Mutations in a nanobody against a Spiroplasma HNH protein

The target was an HNH endonuclease signature motif containing protein from Spiroplasma.

Target sequence: MIRRKKWEKHEKEKIWNNYTKKMNSSFKGLSEFWTLNVQAPCPWCCLPMIKGAYQGEQPTSAFVWNIDHIDGNSSNNNWQNLQPMHVECNIKKD

Starting nanobody, numbered sequentially along the chain: EVQLVESGGGVVQPGRSLRLSCAASGFTFSKYPMHWVRQAPGKGLEWIGNINTGGFPQYNPSLKSLVTISRDDSTNTLYLQMNSLRAEDTAIYYCARQKMGRFILDYWGKGTLVTVSS

Folding the sequences together gives this model.
Amino acid sequence: MIRRKKWEKHEKEKIWNNYTKKMNSSFKGLSEFWTLNVQAPCPWCCLPMIKGAYQGEQPTSAFVWNIDHIDGNSSNNNWQNLQPMHVECNIKKD
Amino acid sequence: EVQLVESGGGVVQPGRSLRLSCAASGFTFSKYPMHWVRQAPGKGLEWIGNINTGGFPQYNPSLKSLVTISRDDSTNTLYLQMNSLRAEDTAIYYCARQKMGRFILDYWGKGTLVTVSS
């Protein structure tokens, strides 16, 4: 039985920061419309995720996110394979 | 092959409205979020907004009162309605497809020019 990785705070922050850096590269000028140290668009539905609203740390809402494995393989924890995603959108992706 | 073709651009007077269309082909349109982006002469790219697969749009806050994005999945068409046009709205307007599950625009149209001139 493979146990799910337990993410530490600095890992969650790195994943968020890598995502927003990557988004800035893809949408030059877009960061002016988002406060990316506070919120960012979900990669699935495009609606806001709030940085402080990680799953299990805040009451659930439309803004709650967890960590998505881009390739769908939960054993692949390479940083390039990780992004934030709404909890509900991550479920729909799977 | 994925294709996105914008149309509806042209010369319009200030204060008028204009509707742009983006015809999509070569992919299952309904499964992809879609975006509108514009580029004014000599300026960088400005994000106008998007519309997700559920039909929920999101807009650049500075443009929210002036624009409406809609999609028609039965005709594979994305729309941008622009109202109360101003000279600063002169730009090339692009539609773009968002890659499924990633915040990356992987295919772009060639754009349609809108010139707002009195």
């Amino acid at each position: 039985m493979i146990r799910r990785k337990k993410w530490e705070k600095h890992e969650k922050e790195k994943i968020w920061n890598n995502y927003t850096k990557k988004m800035n590269s893809s949408f030059k000028g877009l960061s002016e419309f988002w406060t990316l140290n506070v919120q960012a668009p979900c990669p699935w539905c495009c609606l806001p995720m709030i940085k402080g609203a990680y799953q299990g740390e805040q009451p659930t809402s439309a803004f709650v996110w967890n960590i998505d494995h881009i390739d769908g393989n939960s054993s692949n924890n390479n940083w390039q394979n990780l992004q934030p995603m709404h909890v509900e959108c991550n479920i729909k992706k799977d | 092959e994925v294709q996105l073709v914008e149309s509806g651009g042209g010369v319009v007077q200030p204060g008028r409205s204009l509707r742009l269309s983006c015809a999509a082909s070569g992919f299952t349109f309904s499964k992809y979020p879609m975006h509108w982006v514009r580029q004014a002469p000599g300026k960088g790219l400005e994000w106008i907004g998007n519309i997700n697969t559920g039909g929920f749009p999101q807009y650049n806050p500075s443009l929210k009162s002036l624009v409406t994005i809609s999609r028609d999945d039965s005709t594979n068409t994305l729309y941008l309605q622009m109202n109360s046009l101003r000279a600063e709205d002169t730009a090339i307007y692009y539609c773009a497809r968002q890659k499924m599950g990633r915040f990356i625009l992987d295919y772009w149209g060639k754009g349609t020019l809108v010139t707002v001139s009195s």

All structures and rankings here were predicted by a model, and none was measured in an experiment.

The first step was G101F in the binder's CDR3, where the glycine backbone made a hydrogen bond to target Q83. The variant ranked lower than the starting design. The phenylalanine kept that bond and reached target W44 and K93, but binder M100 lost its contact with W44, so the ring may have displaced a useful neighbor.

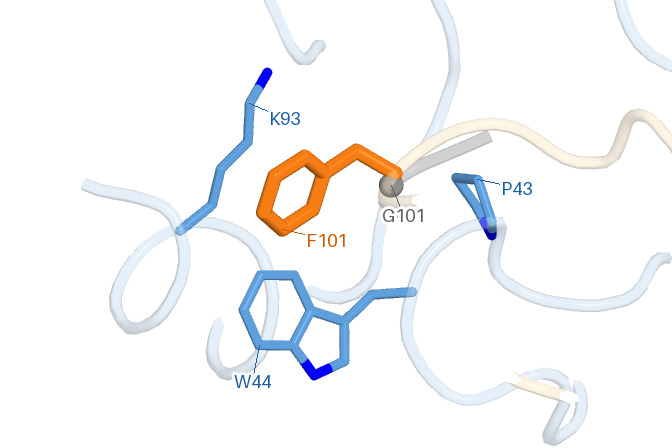
G101F near target P43, W44 and K93, with the old side chain in gray, the new one in orange and target residues in blue. Throughout, dashed lines are the polar contacts of just the one model drawn; the discussion ignores those that don't recur across predictions.

Next came R102Y and F103M, also in CDR3. The arginine rested on target I70, near the like charge of K22, while the phenylalanine lay among target Y19, M23, P41, P43 and C46. This pair ranked far lower, and the model could not place the binder reliably. A flexible methionine may have been a poor substitute for a flat ring, although the tyrosine could also have contributed.

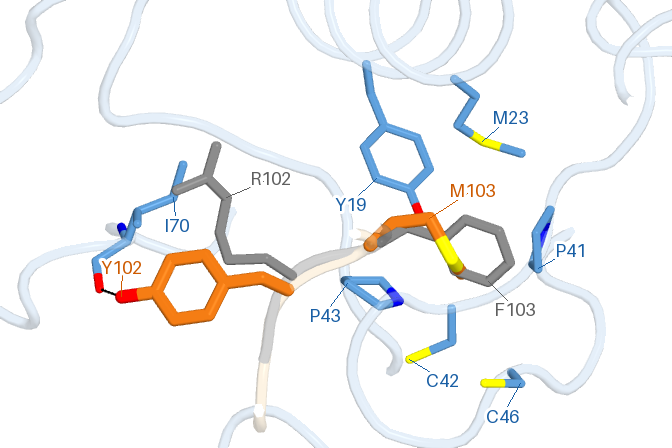
R102Y and F103M with target Y19, M23, P41, P43, C46 and I70.

P33V in CDR1 and Q98L in CDR3 replaced a proline that touched target C46 and a glutamine that hydrogen-bonded to the backbone of target P43. The result ranked far lower, with no dependable binding pose. A leucine side chain cannot make that bond, and valine lacks proline's hold on loop shape, so either loss could have mattered.

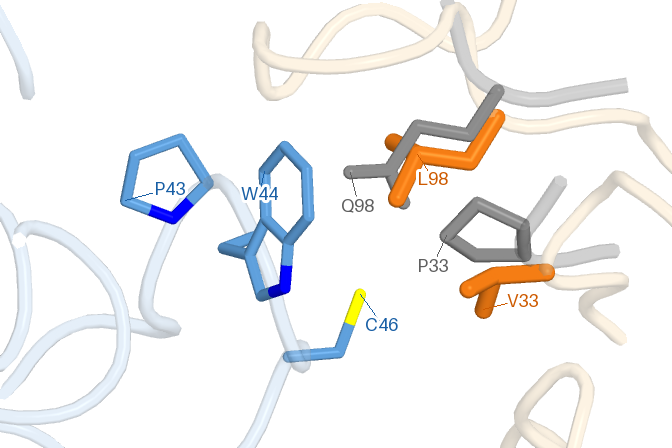
P33V and Q98L beside target P43, W44 and C46.

The fourth step combined H35V, at a CDR1 position with no consistent target contact, and R102F, at the arginine beside target I70 and K22. It ranked far lower, leaving the arrangement of the complex uncertain. The contacts did not explain this, though the histidine may have supported the binder's own loops.

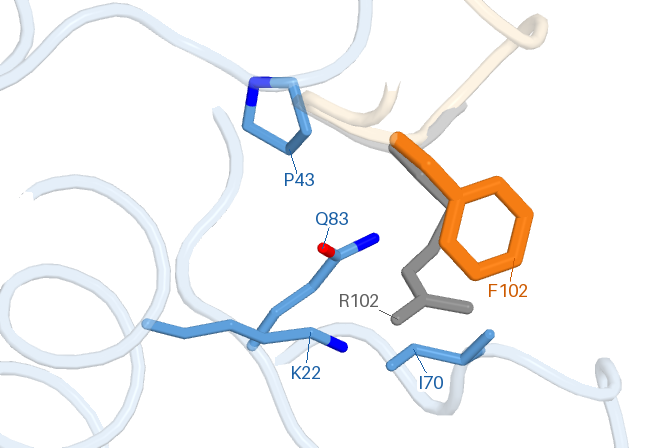
R102F with target K22, P43, I70 and Q83.

R102I and F103Y then changed the arginine on target I70 and the ring between target Y19, M23 and the P41 to C46 stretch. The ranking was about level, and the starting design was retained. I102 still touched I70, without the charge near K22, while Y103 kept Y19, M23 and P41 but lost P43 and C46. Both mutations may have been neutral, or a gain may have offset a loss.

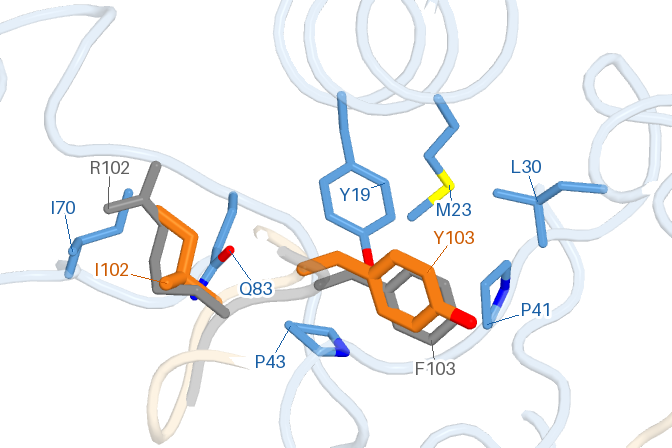
R102I and F103Y among target Y19, M23, L30, P41, P43, I70 and Q83.

P33L, G101L and F103D together altered the binder's contact with target C46, the glycine bonded to target Q83 and the ring against target Y19 and M23. The variant ranked far lower and had no trustworthy pose. Burying a charged aspartate among nonpolar groups is usually costly, but its effect could not be separated from those of the leucines.

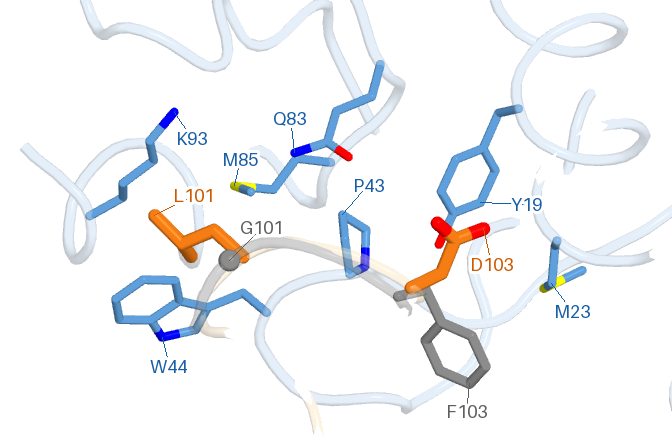
G101L and F103D laid onto the earlier design's pose, near target Y19, M23, P43, W44 and Q83.

The seventh step made H35D, F103I and I104F. Of the original residues, only F103 touched the target steadily, in the patch around Y19 and P41. This combination ranked far lower, and its placement was unresolved. Isoleucine is hydrophobic but branched, so it may have fitted the patch less well than a ring. The added charge at binder position 35 or bulk at 104 could equally have disturbed the loops.

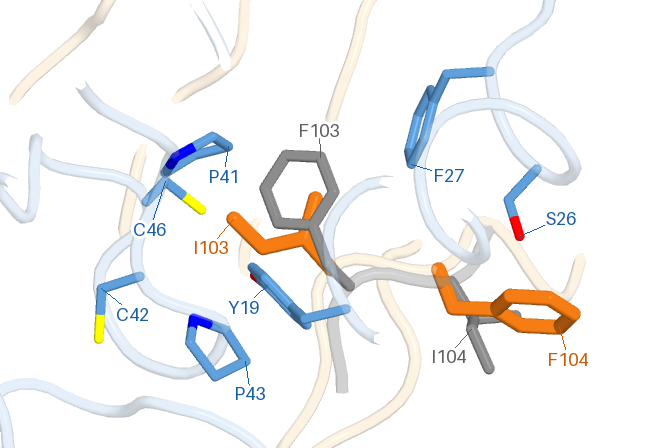
F103I and I104F overlaid on the earlier design's pose, with target Y19, S26, F27, P41, P43 and C46.

H35W and F103N changed the same noncontacting histidine and the same ring on target Y19 and M23. They ranked far lower, with no reliable complex. A small polar asparagine probably left the patch underfilled, while tryptophan may have crowded the binder.

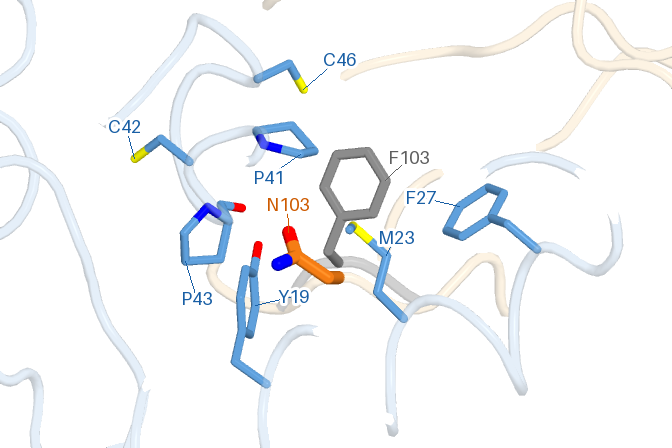
F103N placed on the earlier design's pose, with target Y19, M23, F27, P41, P43 and C46.

The ninth step paired F56I, at a CDR2 residue without a steady target partner, with F103Y, at the ring in the target's Y19 and M23 patch. It ranked higher and became the best design so far. I56 met target L47, and Y103 lay against target Y19, M23, P41 and P43, although binder N52 stopped packing against target C45. Tyrosine seemed to preserve the aromatic fit, but neither mutation could be credited alone.

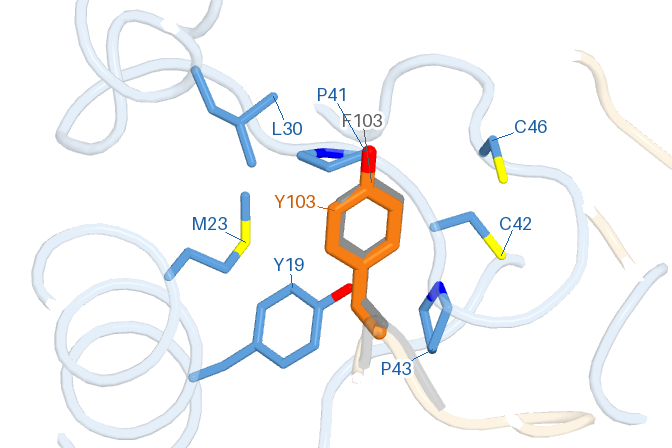
F103Y among target Y19, M23, L30, P41, C42, P43 and C46.

On that background came G54D and Q58V in CDR2, with M100R in CDR3. G54 had no regular target contact, Q58 only grazed target W34, C46 and L47, and M100 leaned on target W44. The variant ranked higher, and all three mutations were carried forward. V58 settled against target F33 and W34, D54 found no steady partner, and R100 only brushed W44. Binder N52 also regained its packing against target C45. A compact nonpolar valine beside aromatic rings was a plausible source of the gain, though it was not tested alone.

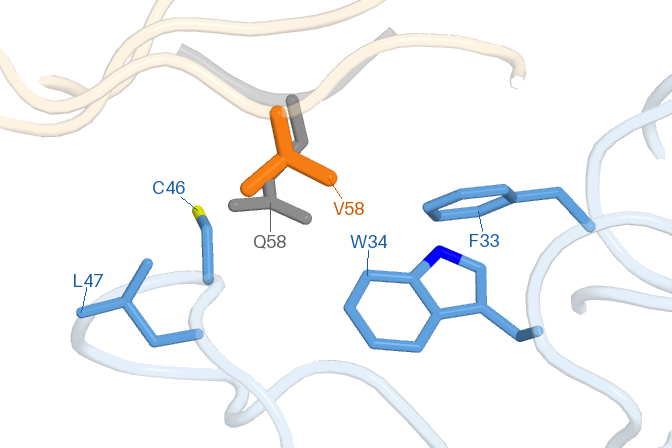
Q58V beside target F33, W34, C46 and L47.

V58W, G101Y and R102F then put aromatic rings in place of the valine on target F33 and W34, the glycine bonded to target Q83 and the arginine on target I70. This ranked lower than the best design so far. W58 touched target W34, L47 and P48 but left F33, where binder E46 took over from binder P61. Y101 kept its backbone bond and reached target W44 and K93, and F102 stayed on I70. The resemblance to G101F suggested that a ring at 101 was again part of the cost.

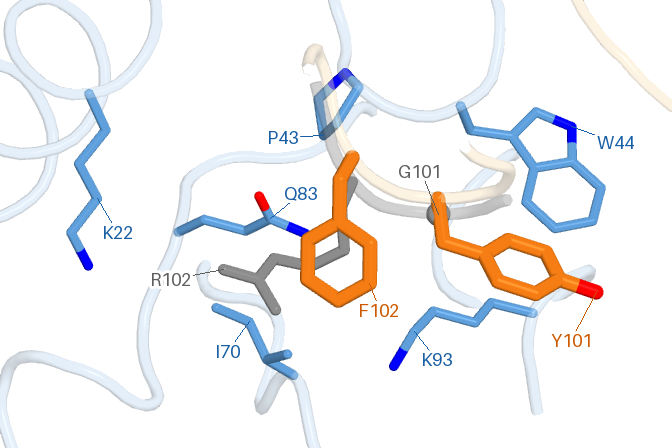
G101Y and R102F with target K22, P43, W44, I70, Q83 and K93.

The twelfth step, N50W, changed only a CDR2 asparagine that sat against target C46. It ranked far lower, and the model found no convincing pose. Binder P33 shared that cysteine, so there was probably too little room for tryptophan.

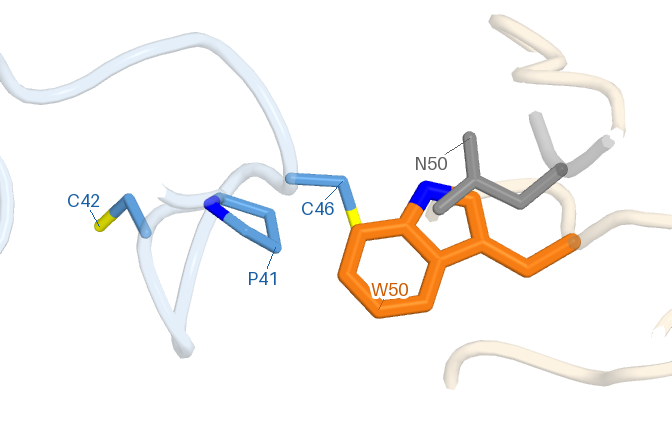
N50W near target P41, C42 and C46.

V58N exchanged the valine on target F33 and W34 for a polar residue of similar size. This single mutation ranked far lower and left the binder's position in doubt. A short amide probably suited those rings poorly. Polarity was unlikely to be the whole explanation, since earlier designs had held their pose with the longer glutamine there.

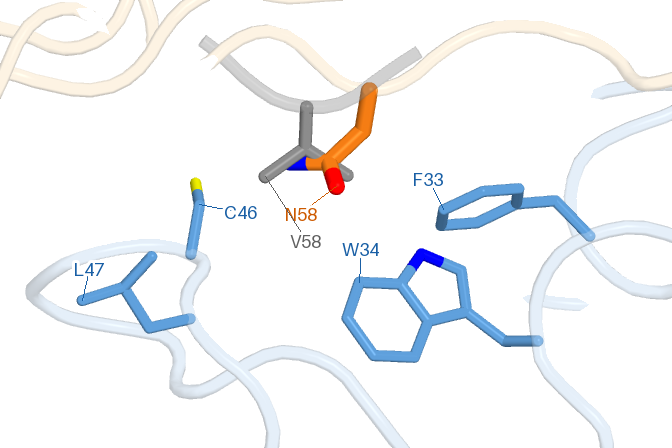
V58N with target F33, W34, C46 and L47.

I56F restored the starting phenylalanine where isoleucine had been resting on target L47. The design ranked higher and became the best design so far. F56 made only glancing contact with L47, but in the binder's framework E46 gained target F33 and W47 gained target W34, while P61 lost F33. The local contact did not explain the gain, which may have come from a small shift in how the binder sat. It also cast doubt on isoleucine as the helpful mutation in the ninth step, although the background had changed.

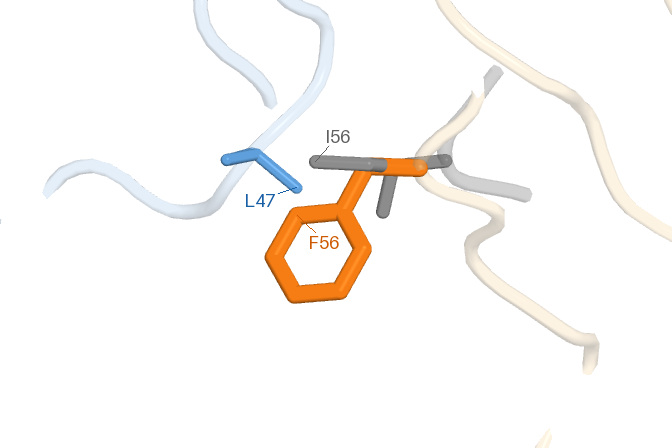
I56F next to target L47.

N52Q, F56V and L105N followed. In CDR2, N52 hydrogen-bonded to the backbone of target C45 and lay against C45 and C46, while F56 skimmed target L47. In CDR3, L105 touched target S26 and F27 and bonded to S26 through its own backbone. The variant ranked far lower, without a credible pose. The longer glutamine may have misplaced the bonding amide, and asparagine at 105 would have offered F27 less nonpolar surface.

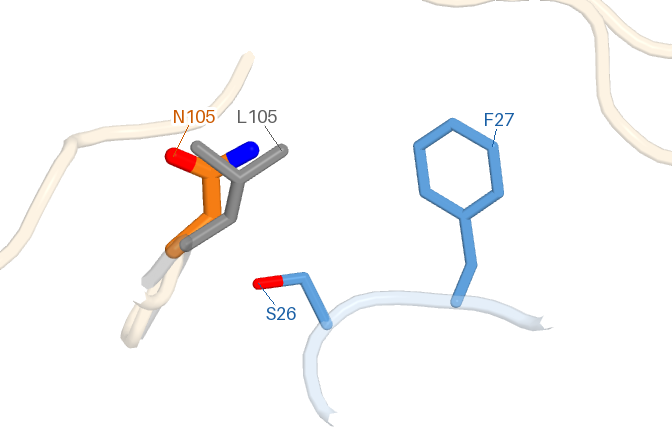
L105N superimposed on the earlier design's pose, beside target S26 and F27.

N52H and I104V changed the asparagine bonded to target C45 and an isoleucine in light contact with target S25 and S26. The pair ranked far lower, and no clear binding arrangement emerged. Histidine may have been unable to match asparagine's bonding geometry, though a contribution from the valine could not be excluded.

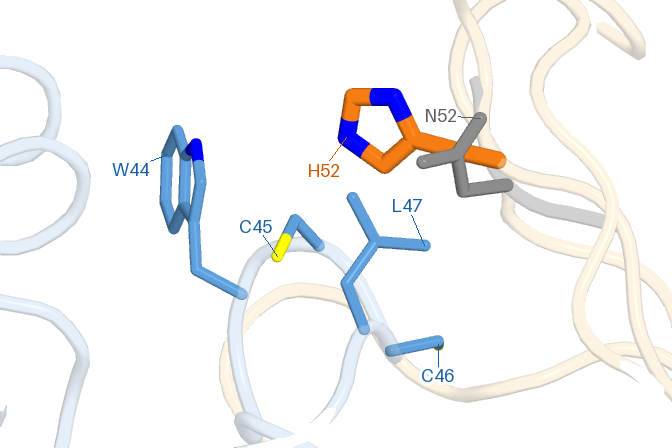
N52H with target W44, C45, C46 and L47.

The best design overall came from the I56F step and ranked far higher than the start. It carried G54D, Q58V, M100R and F103Y, with position 56 back at phenylalanine.

Final sequence: EVQLVESGGGVVQPGRSLRLSCAASGFTFSKYPMHWVRQAPGKGLEWIGNINTDGFPVYNPSLKSLVTISRDDSTNTLYLQMNSLRAEDTAIYYCARQKRGRYILDYWGKGTLVTVSS

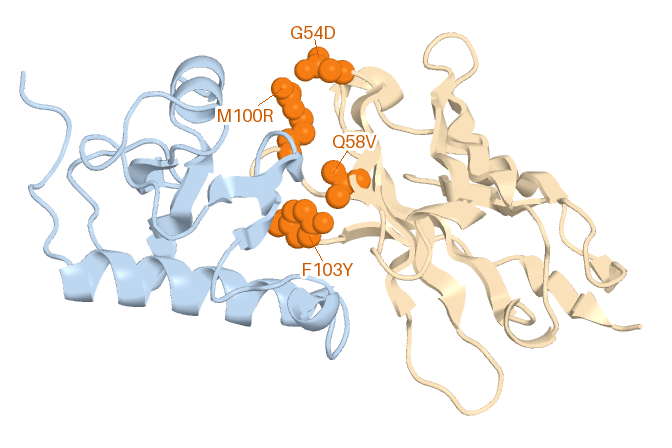
The final complex, with the target in pale blue, the binder in pale orange and side chains that differ from the start as orange spheres.

For this target, the predictions favored an aromatic ring, phenylalanine or tyrosine, at binder position 103, where the final tyrosine met target Y19, M23, L30, P41, P43 and C46. They also favored a compact nonpolar valine at 58 beside target W34, a small residue such as asparagine at 50 against target C46, glycine at 101 by target Q83, and phenylalanine over isoleucine at 56.

The best design kept the side-chain hydrogen bonds from binder N52 and Q98 to the target backbone, along with P33 on target C46 and L105 on target S26 and F27. Its framework carried part of the interface too, with V37, L45 and W108 around target F27, W47 across target L30, F33 and W34, and E46 and N60 on F33. Binder R102 remained near target K22, and no variant that removed this charge ranked higher.

The clearest things to avoid in the binder were a large ring at 50 or 101 and asparagine at 58, each of which ranked lower on its own. The predictions also disfavored nonaromatic residues at 103 and replacements of P33, H35, N52, Q98, I104 or L105, although that evidence came only from combined mutations.